# Mutating a minibinder against an archaeal ParB/Sulfiredoxin domain-containing protein

The target, a ParB/Sulfiredoxin domain-containing protein from Archaea: MKGRWAMEWVEEDVTLVPLSWLKPHEEIKERNRDKLLEMTKRWGGYTKPLIVDKGTGAILDGHHRHSIAVLLGLKRVPALCVDYLNDERIQVDVWPNSGLASLTKEEVIEMSLSGGCFPPKTSRHIVAENTPPIFFTLDELMVYPSLKGPDGS

The 70-residue starting binder: DLLDLRFDIITKIKDNPEIRAKISEDEKRKLFKKLAAEAIKKSPEYEEIKEMGLDSFLDEMFDIFRDGAN

Folding the sequences together gives this model.
Amino acid sequence: MKGRWAMEWVEEDVTLVPLSWLKPHEEIKERNRDKLLEMTKRWGGYTKPLIVDKGTGAILDGHHRHSIAVLLGLKRVPALCVDYLNDERIQVDVWPNSGLASLTKEEVIEMSLSGGCFPPKTSRHIVAENTPPIFFTLDELMVYPSLKGPDGS
Amino acid sequence: DLLDLRFDIITKIKDNPEIRAKISEDEKRKLFKKLAAEAIKKSPEYEEIKEMGLDSFLDEMFDIFRDGAN
Repeated sequence: MKGRWAMEWVEEDVTLVPLSWLKPHEEIKERNRDKLLEMTKRWGGYTKPLIVDKGTGAILDGHHRHSIAVLLGLKRVPALCVDYLNDERIQVDVWPNSGLASLTKEEVIEMSLSGGCFPPKTSRHIVAENTPPIFFTLDELMVYPSLKGPDGS
Repeated sequence: DLLDLRFDIITKIKDNPEIRAKISEDEKRKLFKKLAAEAIKKSPEYEEIKEMGLDSFLDEMFDIFRDGAN
């Protein structure tokens, strides 16, 4: 039980994933997306990673960050890739006023794979409360990296 | 204007050590709303925001903050 609350990501756990791989399961609020877009431009980059199921590309947290990435024409986003269905440390809940008493991980994945979306603020993933601070510039996110690291120049 | 005020306040709060501590989202919301309200009350936009609904304005600000920052 103690390990359940020790989902402790560090910045090094964050990877850059292709935008085209991501599959949303929840609608965004356009006014909030527009405000986040301006804030992200002023900051010059992303300060919070998305959380994504590694098996499917389903977005678990970060739908607004995904939406602004589409508007900006980014190629990649910073993400924590998790084994969602099998990782018992990850729990899904519902927001107040979602109209749902509960939601299962399987239902989240099914929605994302169907091409459909729940209304805004439906699912809630508590692990998203403790993601590591990051900074990836918009310029970095506009391109794919070299497949050879600095050492392989 | 309200856009600039919102962004300036969110940007300042995201770097506050108490907000960046490992606390629950409910605790972050309460702390964020307290800090943002203090800043709003000092601004020339305060009366306009009060007429719109201060509590709902603060909740919207927190949702945007949560969407973009830790």

Nobody measured binding here; every structure and outcome is a computed prediction.

## Candidate 1: E25Q

One would expect E25Q to bind more weakly than its parent, the starting design. In binder helix 2, Glu25 lay against the target's Glu129 and made a backbone hydrogen bond to it. Glutamine kept both contacts and removed the like-charge pairing, so the contacts did not explain the loss.

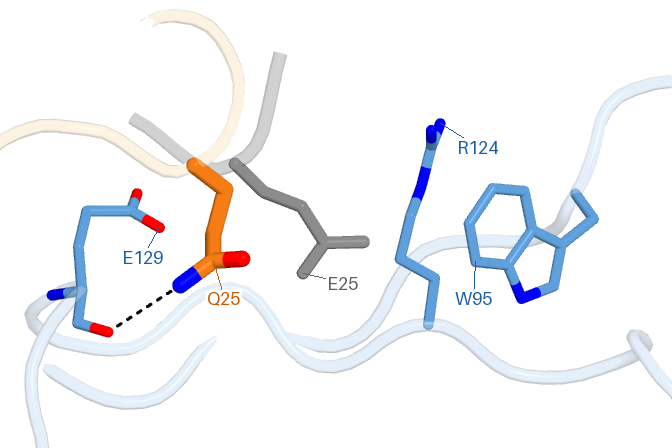
E25Q near the target's Trp95, Arg124 and Glu129, with the old side chain gray, the new one orange and target residues blue. Only one of the repeated predictions is pictured each time, with dashes for its possible hydrogen bonds; some don't hold up in repeat predictions, and the text doesn't count them.

## Candidate 2: R6P

For R6P, the prediction was much worse binding. In binder helix 1, Arg6 rested on the target's Lys35 despite their shared charge; proline touched the target's Met39 instead. The binder also lost a hydrogen bond to target Trp43 and salt bridges to target Glu8 and Lys35. Proline lacks a backbone NH and may have distorted the helix.

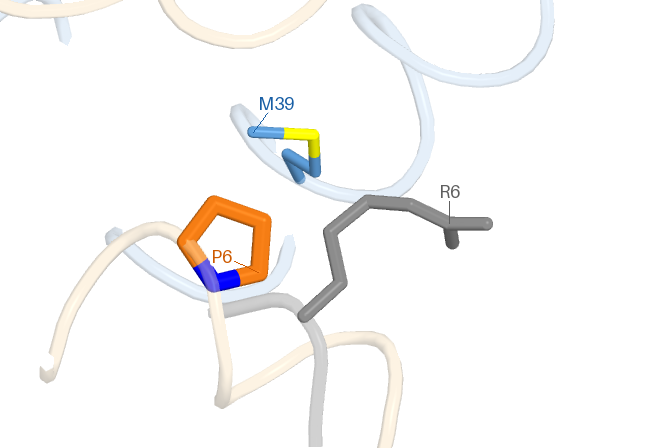
R6P beside the target's Met39, with the old binder laid onto the new pose.

## Candidate 3: F7G/E60A/G68W

Computed against the parent, F7G/E60A/G68W was strongly negative for binding, with no reliable docking. The parent's Phe7 had covered the target's Lys35, Glu38, Met39 and Arg42 from helix 1. In binder helix 4, Glu60 had paired with target Lys35, and Gly68 had made a backbone hydrogen bond to target Thr47. Any of the mutations could have been responsible.

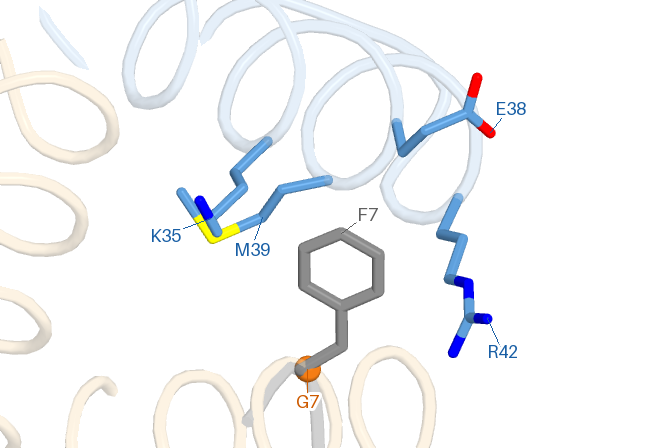
F7G on the parent's pose, with the target's Lys35, Glu38, Met39 and Arg42.

## Candidate 4: D63I

Against the parent, D63I likely lost on binding by a wide margin. Both aspartate and isoleucine at this position in binder helix 4 only grazed the target's Asn32, leaving the drop unexplained.

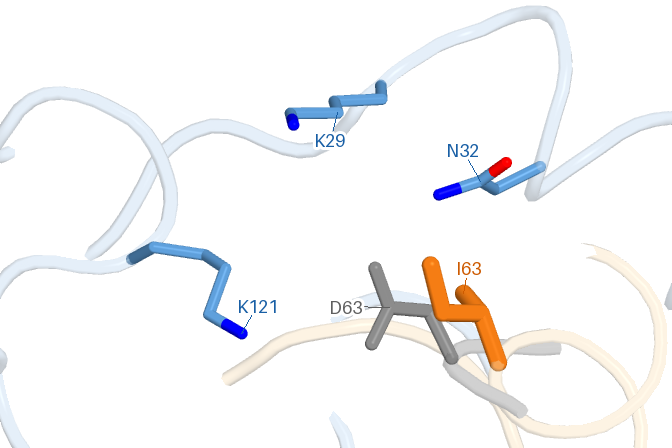
D63I near the target's Lys29, Asn32 and Lys121.

## Candidate 5: T11L

T11L was expected to bind far more weakly than the parent. Thr11, in binder helix 1, hydrogen-bonded to the target's Trp43. Leucine could only lean on the ring, and the binder's Ile10 lost its own contact with it. A small polar side chain apparently suited this spot better than a larger hydrophobic one.

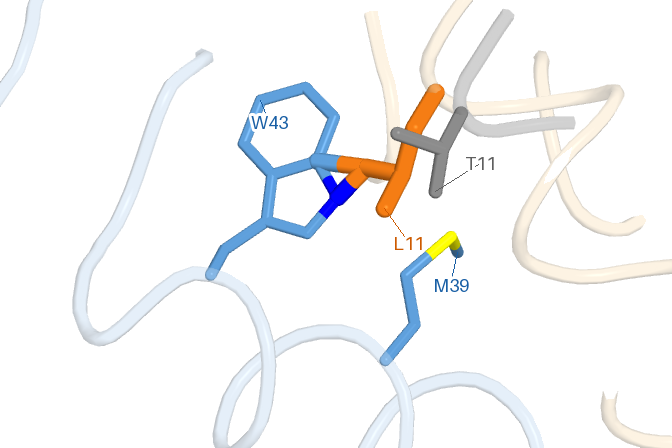
T11L with the target's Met39 and Trp43.

## Candidate 6: E25R/E60S/N70D

The modelled verdict on E25R/E60S/N70D was much worse, and the binder's placement became uncertain. The mutations altered the binder's contact with target Glu129, removed the acid that paired with target Lys35, and charged the terminal Asn70, which had hydrogen-bonded to target Thr131 and Pro132. Their effects could not be separated.

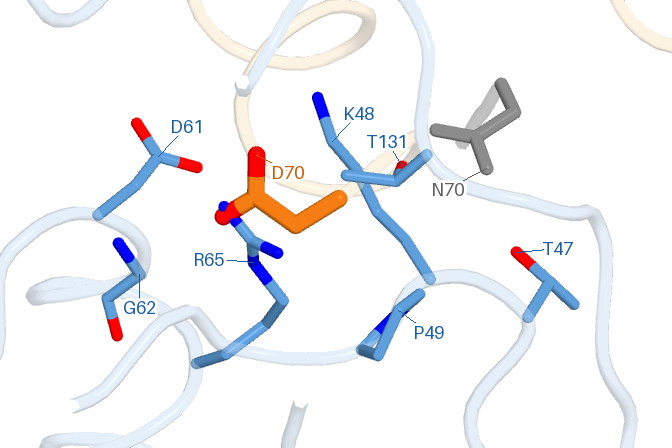
N70D on the parent's pose, near the target's Thr47, Lys48, Asp61, Arg65 and Thr131.

## Candidate 7: D26N/E60D/I64L

The computed effect of D26N/E60D/I64L on binding was strongly negative. Binder position 26, in helix 2, had no lasting target contact either way. In helix 4, the shorter Asp60 lost the salt bridge to target Lys35, while Leu64 kept isoleucine's contacts with target Lys35 and Met39 and added Leu36. The broken bridge was a plausible but unproven cause.

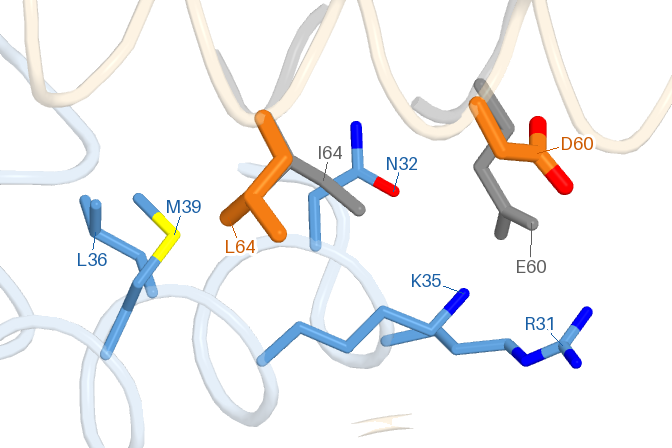
I64L and E60D with the target's Arg31, Asn32, Lys35, Leu36 and Met39.

## Candidate 8: D67Q

D67Q likely lost heavily to the parent, yielding no dependable bound arrangement. In binder helix 4, Asp67 had sat against the target's His64 and made a backbone hydrogen bond to its Arg65. A longer, neutral polar side chain seemed a poor substitute.

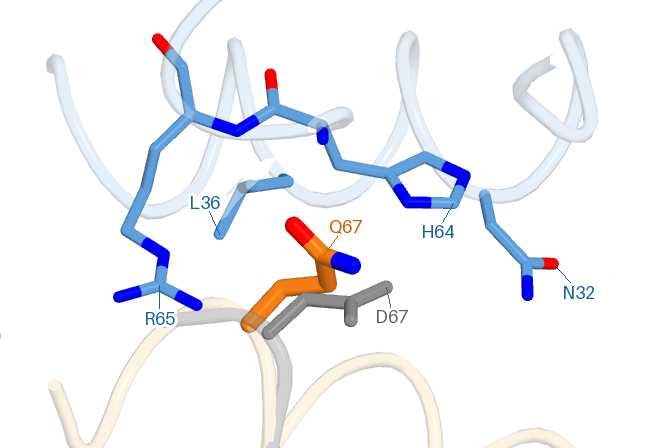
D67Q on the parent's pose, with the target's Asn32, Leu36, His64 and Arg65.

## Candidate 9: F7D

One would expect F7D to bind much more weakly than the parent, and its position on the target was unresolved. The binder's Phe7 ring had covered target Met39 and the hydrocarbon stems of nearby charged residues. Aspartate presumably could not replace that nonpolar surface, even with the target's Lys35 and Arg42 close by.

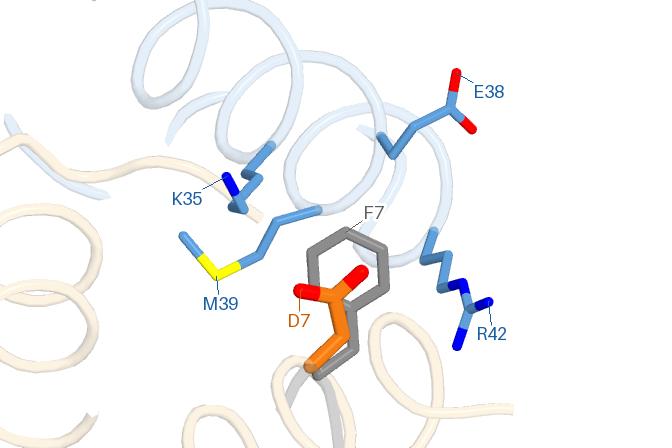
F7D on the parent's pose, with the target's Lys35, Glu38, Met39 and Arg42.

## Candidate 10: D67N

D67N drew a prediction of much worse binding. The binder's Asn67 kept aspartate's contacts with target His64 and Arg65 and even added a hydrogen bond to His64. Nothing in those contacts accounted for the decline, though both amides had now fared badly here.

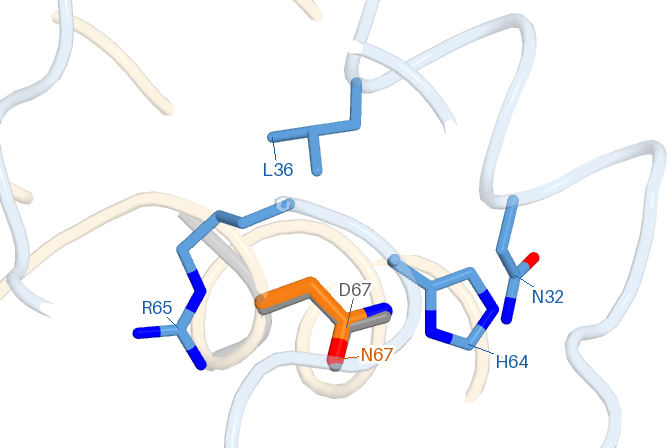
D67N with the target's Asn32, Leu36, His64 and Arg65.

## Candidate 11: G68Q

Relative to the parent, G68Q was computed to be sharply negative for binding, without a trustworthy pose. Gly68, at the end of binder helix 4, had made a backbone hydrogen bond to target Thr47. That close approach may have left no room for a side chain, which would also fit the earlier candidate carrying G68W.

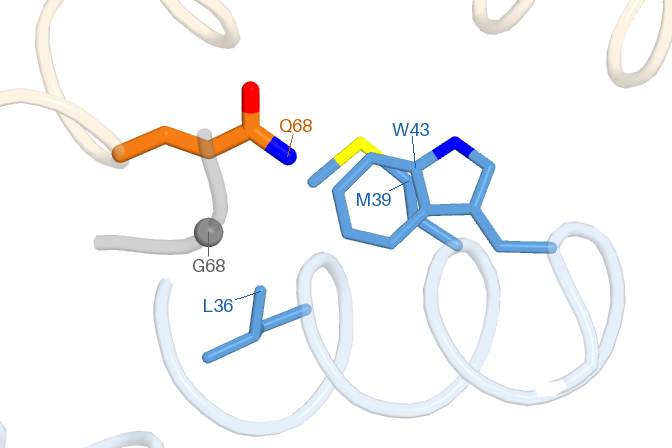
G68Q near the target's Leu36, Met39 and Trp43.

## Candidate 12: T11W/K14Y/D67W

T11W/K14Y/D67W likely fell far behind the parent on binding and could not be docked with confidence. In the parent, Thr11 and helix 1 neighbor Lys14 both met target Trp43, while Asp67 met target His64. The bulky aromatics may have crowded these sites, but none could be singled out.

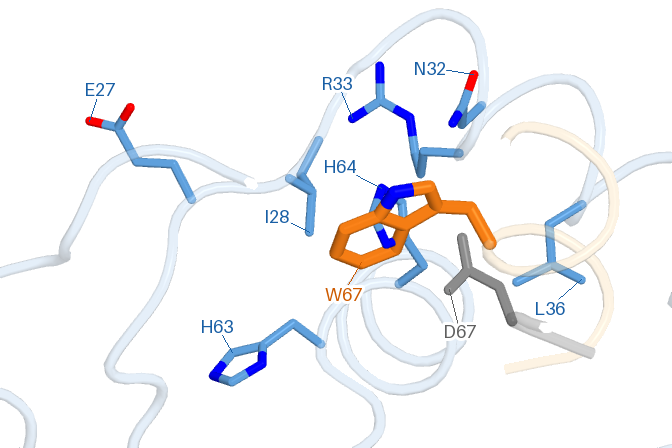
D67W on the parent's pose, near the target's Asn32, Leu36, His63 and His64.

## Candidate 13: I10V

I10V was expected to bind about as tightly as the parent. The smaller valine in binder helix 1 still touched the target's Met39 and Trp43. Elsewhere, the binder gained contacts with target Glu129 and Asn130, but its Arg6 came near the like-charged target Arg31. The mutation was not kept.

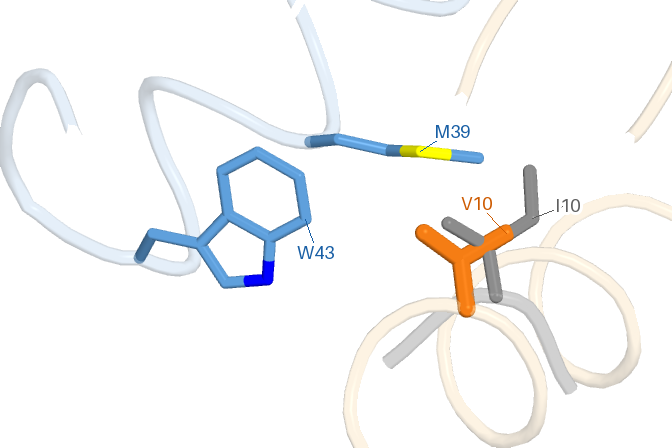
I10V with the target's Met39 and Trp43.

## Candidate 14: K14M

For K14M, the computed call was much worse, with no convincing placement. The binder's Lys14 had lain against target Trp43. Methionine has similar length but no charge, suggesting that the positive charge mattered, perhaps through a cation–π attraction to the ring.

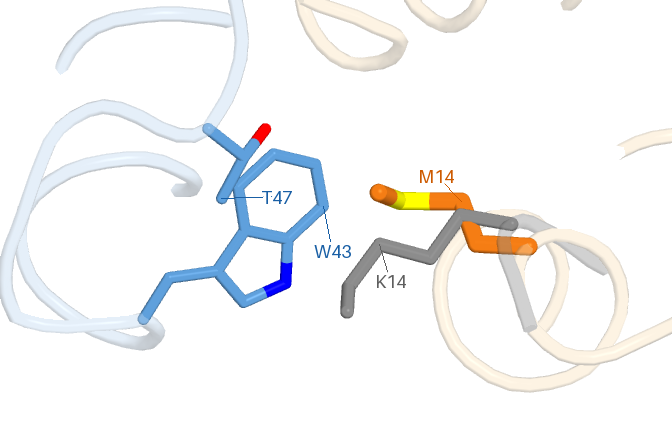
K14M on the parent's pose, with the target's Trp43 and Thr47.

## Candidate 15: L3S

Computed against the parent, L3S was positive for binding. Leu3, early in binder helix 1, had no consistent target contact, whereas serine hydrogen-bonded to target Glu38. The binder's Arg6 also reached target Met39, and its Lys28 bonded to the backbone of target Glu129. A polar group seemed more useful at this edge, and L3S became the parent.

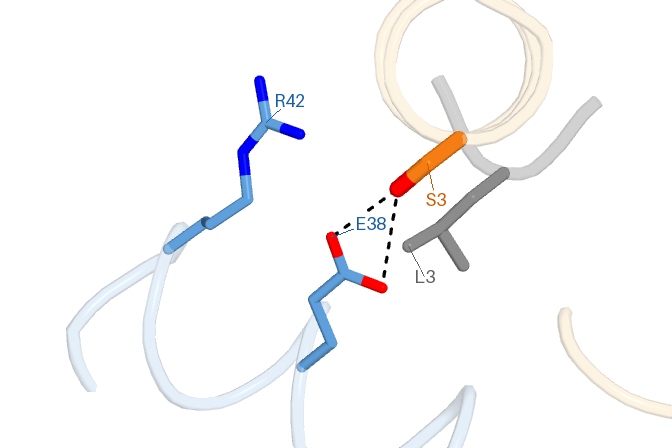
L3S with the target's Glu38 and Arg42.

## Candidate 16: S3D/K14R/D67L

Against the new parent, S3D/K14R/D67L likely won on binding. The binder's Asp3 gave up the bond to target Glu38 and only brushed target Arg42. Its Arg14 stayed positive and spanned target Trp43 and Thr47. Its Leu67 kept the contacts with target His64 and Arg65 and added Asn32 and Leu36, perhaps finding hydrophobic packing that the amides could not.

The binder lost its Glu60 salt bridge to target Lys35 and its Arg6 contact with target Met39, while its Arg29 no longer sat near target Lys121. No single mutation could be credited, and all three were carried forward.

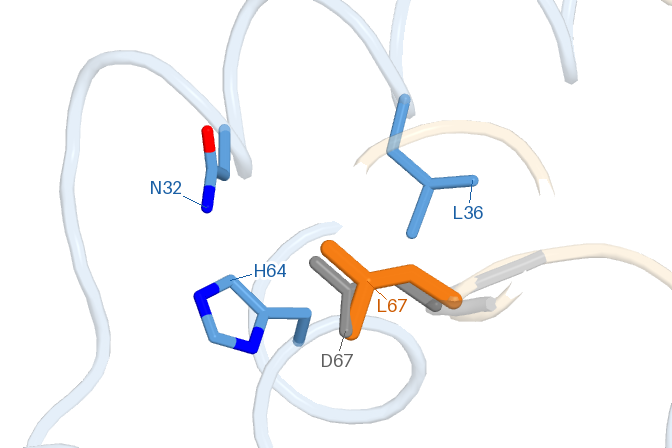
D67L with the target's Asn32, Leu36 and His64.

## Candidate 17: R14L

One would expect R14L to bind far more weakly than this parent, and no clear pose emerged. Leucine replaced the binder arginine that had spanned target Trp43 and Thr47. As with methionine, hydrophobicity alone seemed insufficient, strengthening the case for a long, positive side chain.

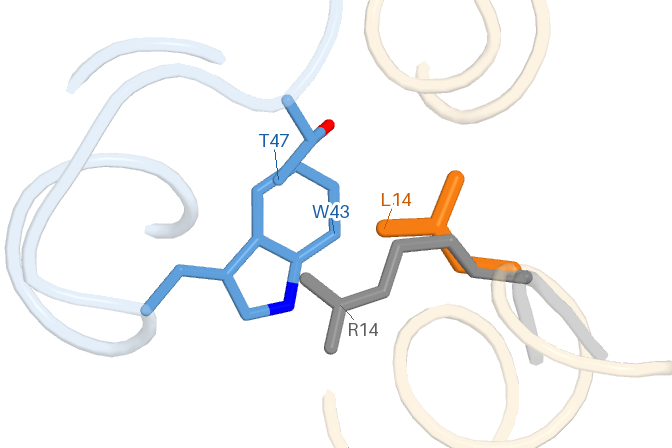
R14L on the parent's pose, with the target's Trp43 and Thr47.

## Candidate 18: R6E

For R6E, the prediction was better binding. The binder's Arg6 had sat near the like-charged target Lys35, and glutamate turned that pairing into a salt bridge. The binder's Asp3 also paired with that lysine, and its Asn70 settled against target Thr131. Charge matching probably drove the gain, and this candidate became the parent.

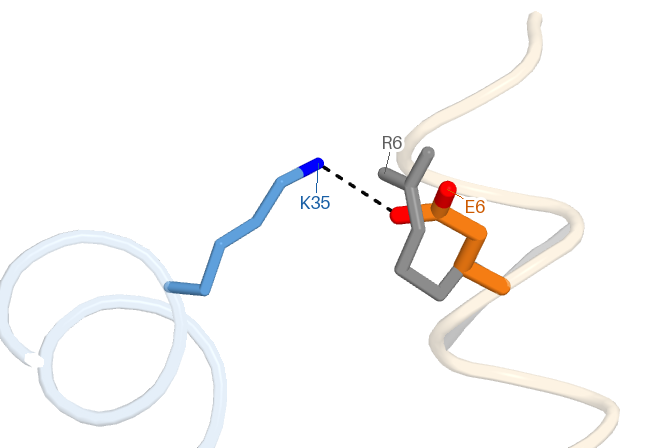
R6E with the target's Lys35.

## Candidate 19: R20E/A21L/N70R

The computed outcome of R20E/A21L/N70R was negative for binding. In a binder loop, Arg20 had rested on target Pro133 and Ala21 had skimmed target Asn130; neither replacement held a contact. Arg70 traded asparagine's hydrogen bonds to target Thr131 for contact with Pro133. The binder's Ser24 also left target Arg4, and its Arg66 approached the like-charged target Lys121. The blame could not be apportioned, and the parent stayed.

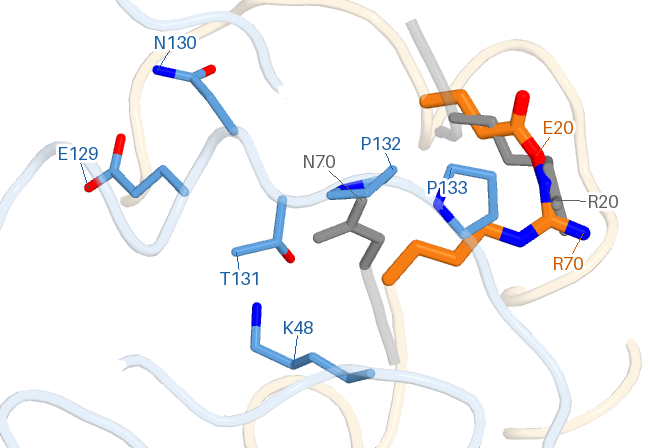
N70R and R20E near the target's Lys48, Asn130, Thr131, Pro132 and Pro133.

## What the target wants from a binder

Candidate 18 was the best overall, with a confidently modelled interface and far better predicted binding than the start. It carried L3D/R6E/K14R/D67L.

Its sequence: DLDDLEFDIITKIRDNPEIRAKISEDEKRKLFKKLAAEAIKKSPEYEEIKEMGLDSFLDEMFDIFRLGAN

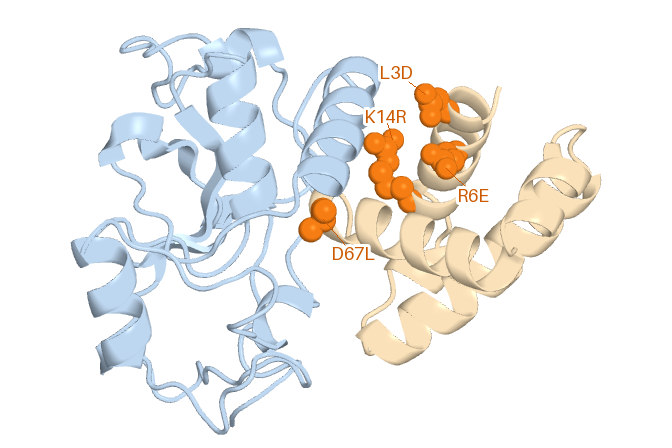
The final complex, with the target pale blue, the binder pale orange and side chains that differ from the start as orange spheres.

The predictions favored an interface built on binder helices 1 and 4. Around the target's Met39 and Trp43, helix 1 did best with phenylalanine at 7, isoleucine or valine at 10, hydrogen-bonding threonine at 11 and lysine or arginine at 14. Acids suited the target's basic residues: the binder's Asp3 and Glu6 paired with target Lys35, Asp4 with target Arg42, and Glu60, in the final model, with target Arg31.

In helix 4, the favored design placed Ile64 and Leu67 along the target helix running from Asn32 to Met39, although leucine was never tested alone. It kept Asp63, and Gly68 for a close backbone approach to target Thr47. The binder's Glu25 and Asn70 added hydrogen bonds to target Glu129 and Thr131, respectively.

The predictions argued against proline at binder position 6, losing the ring at 7, leucine at 11, uncharged residues at 14, glutamine at 25, isoleucine at 63, amides at 67 and bulk at 68.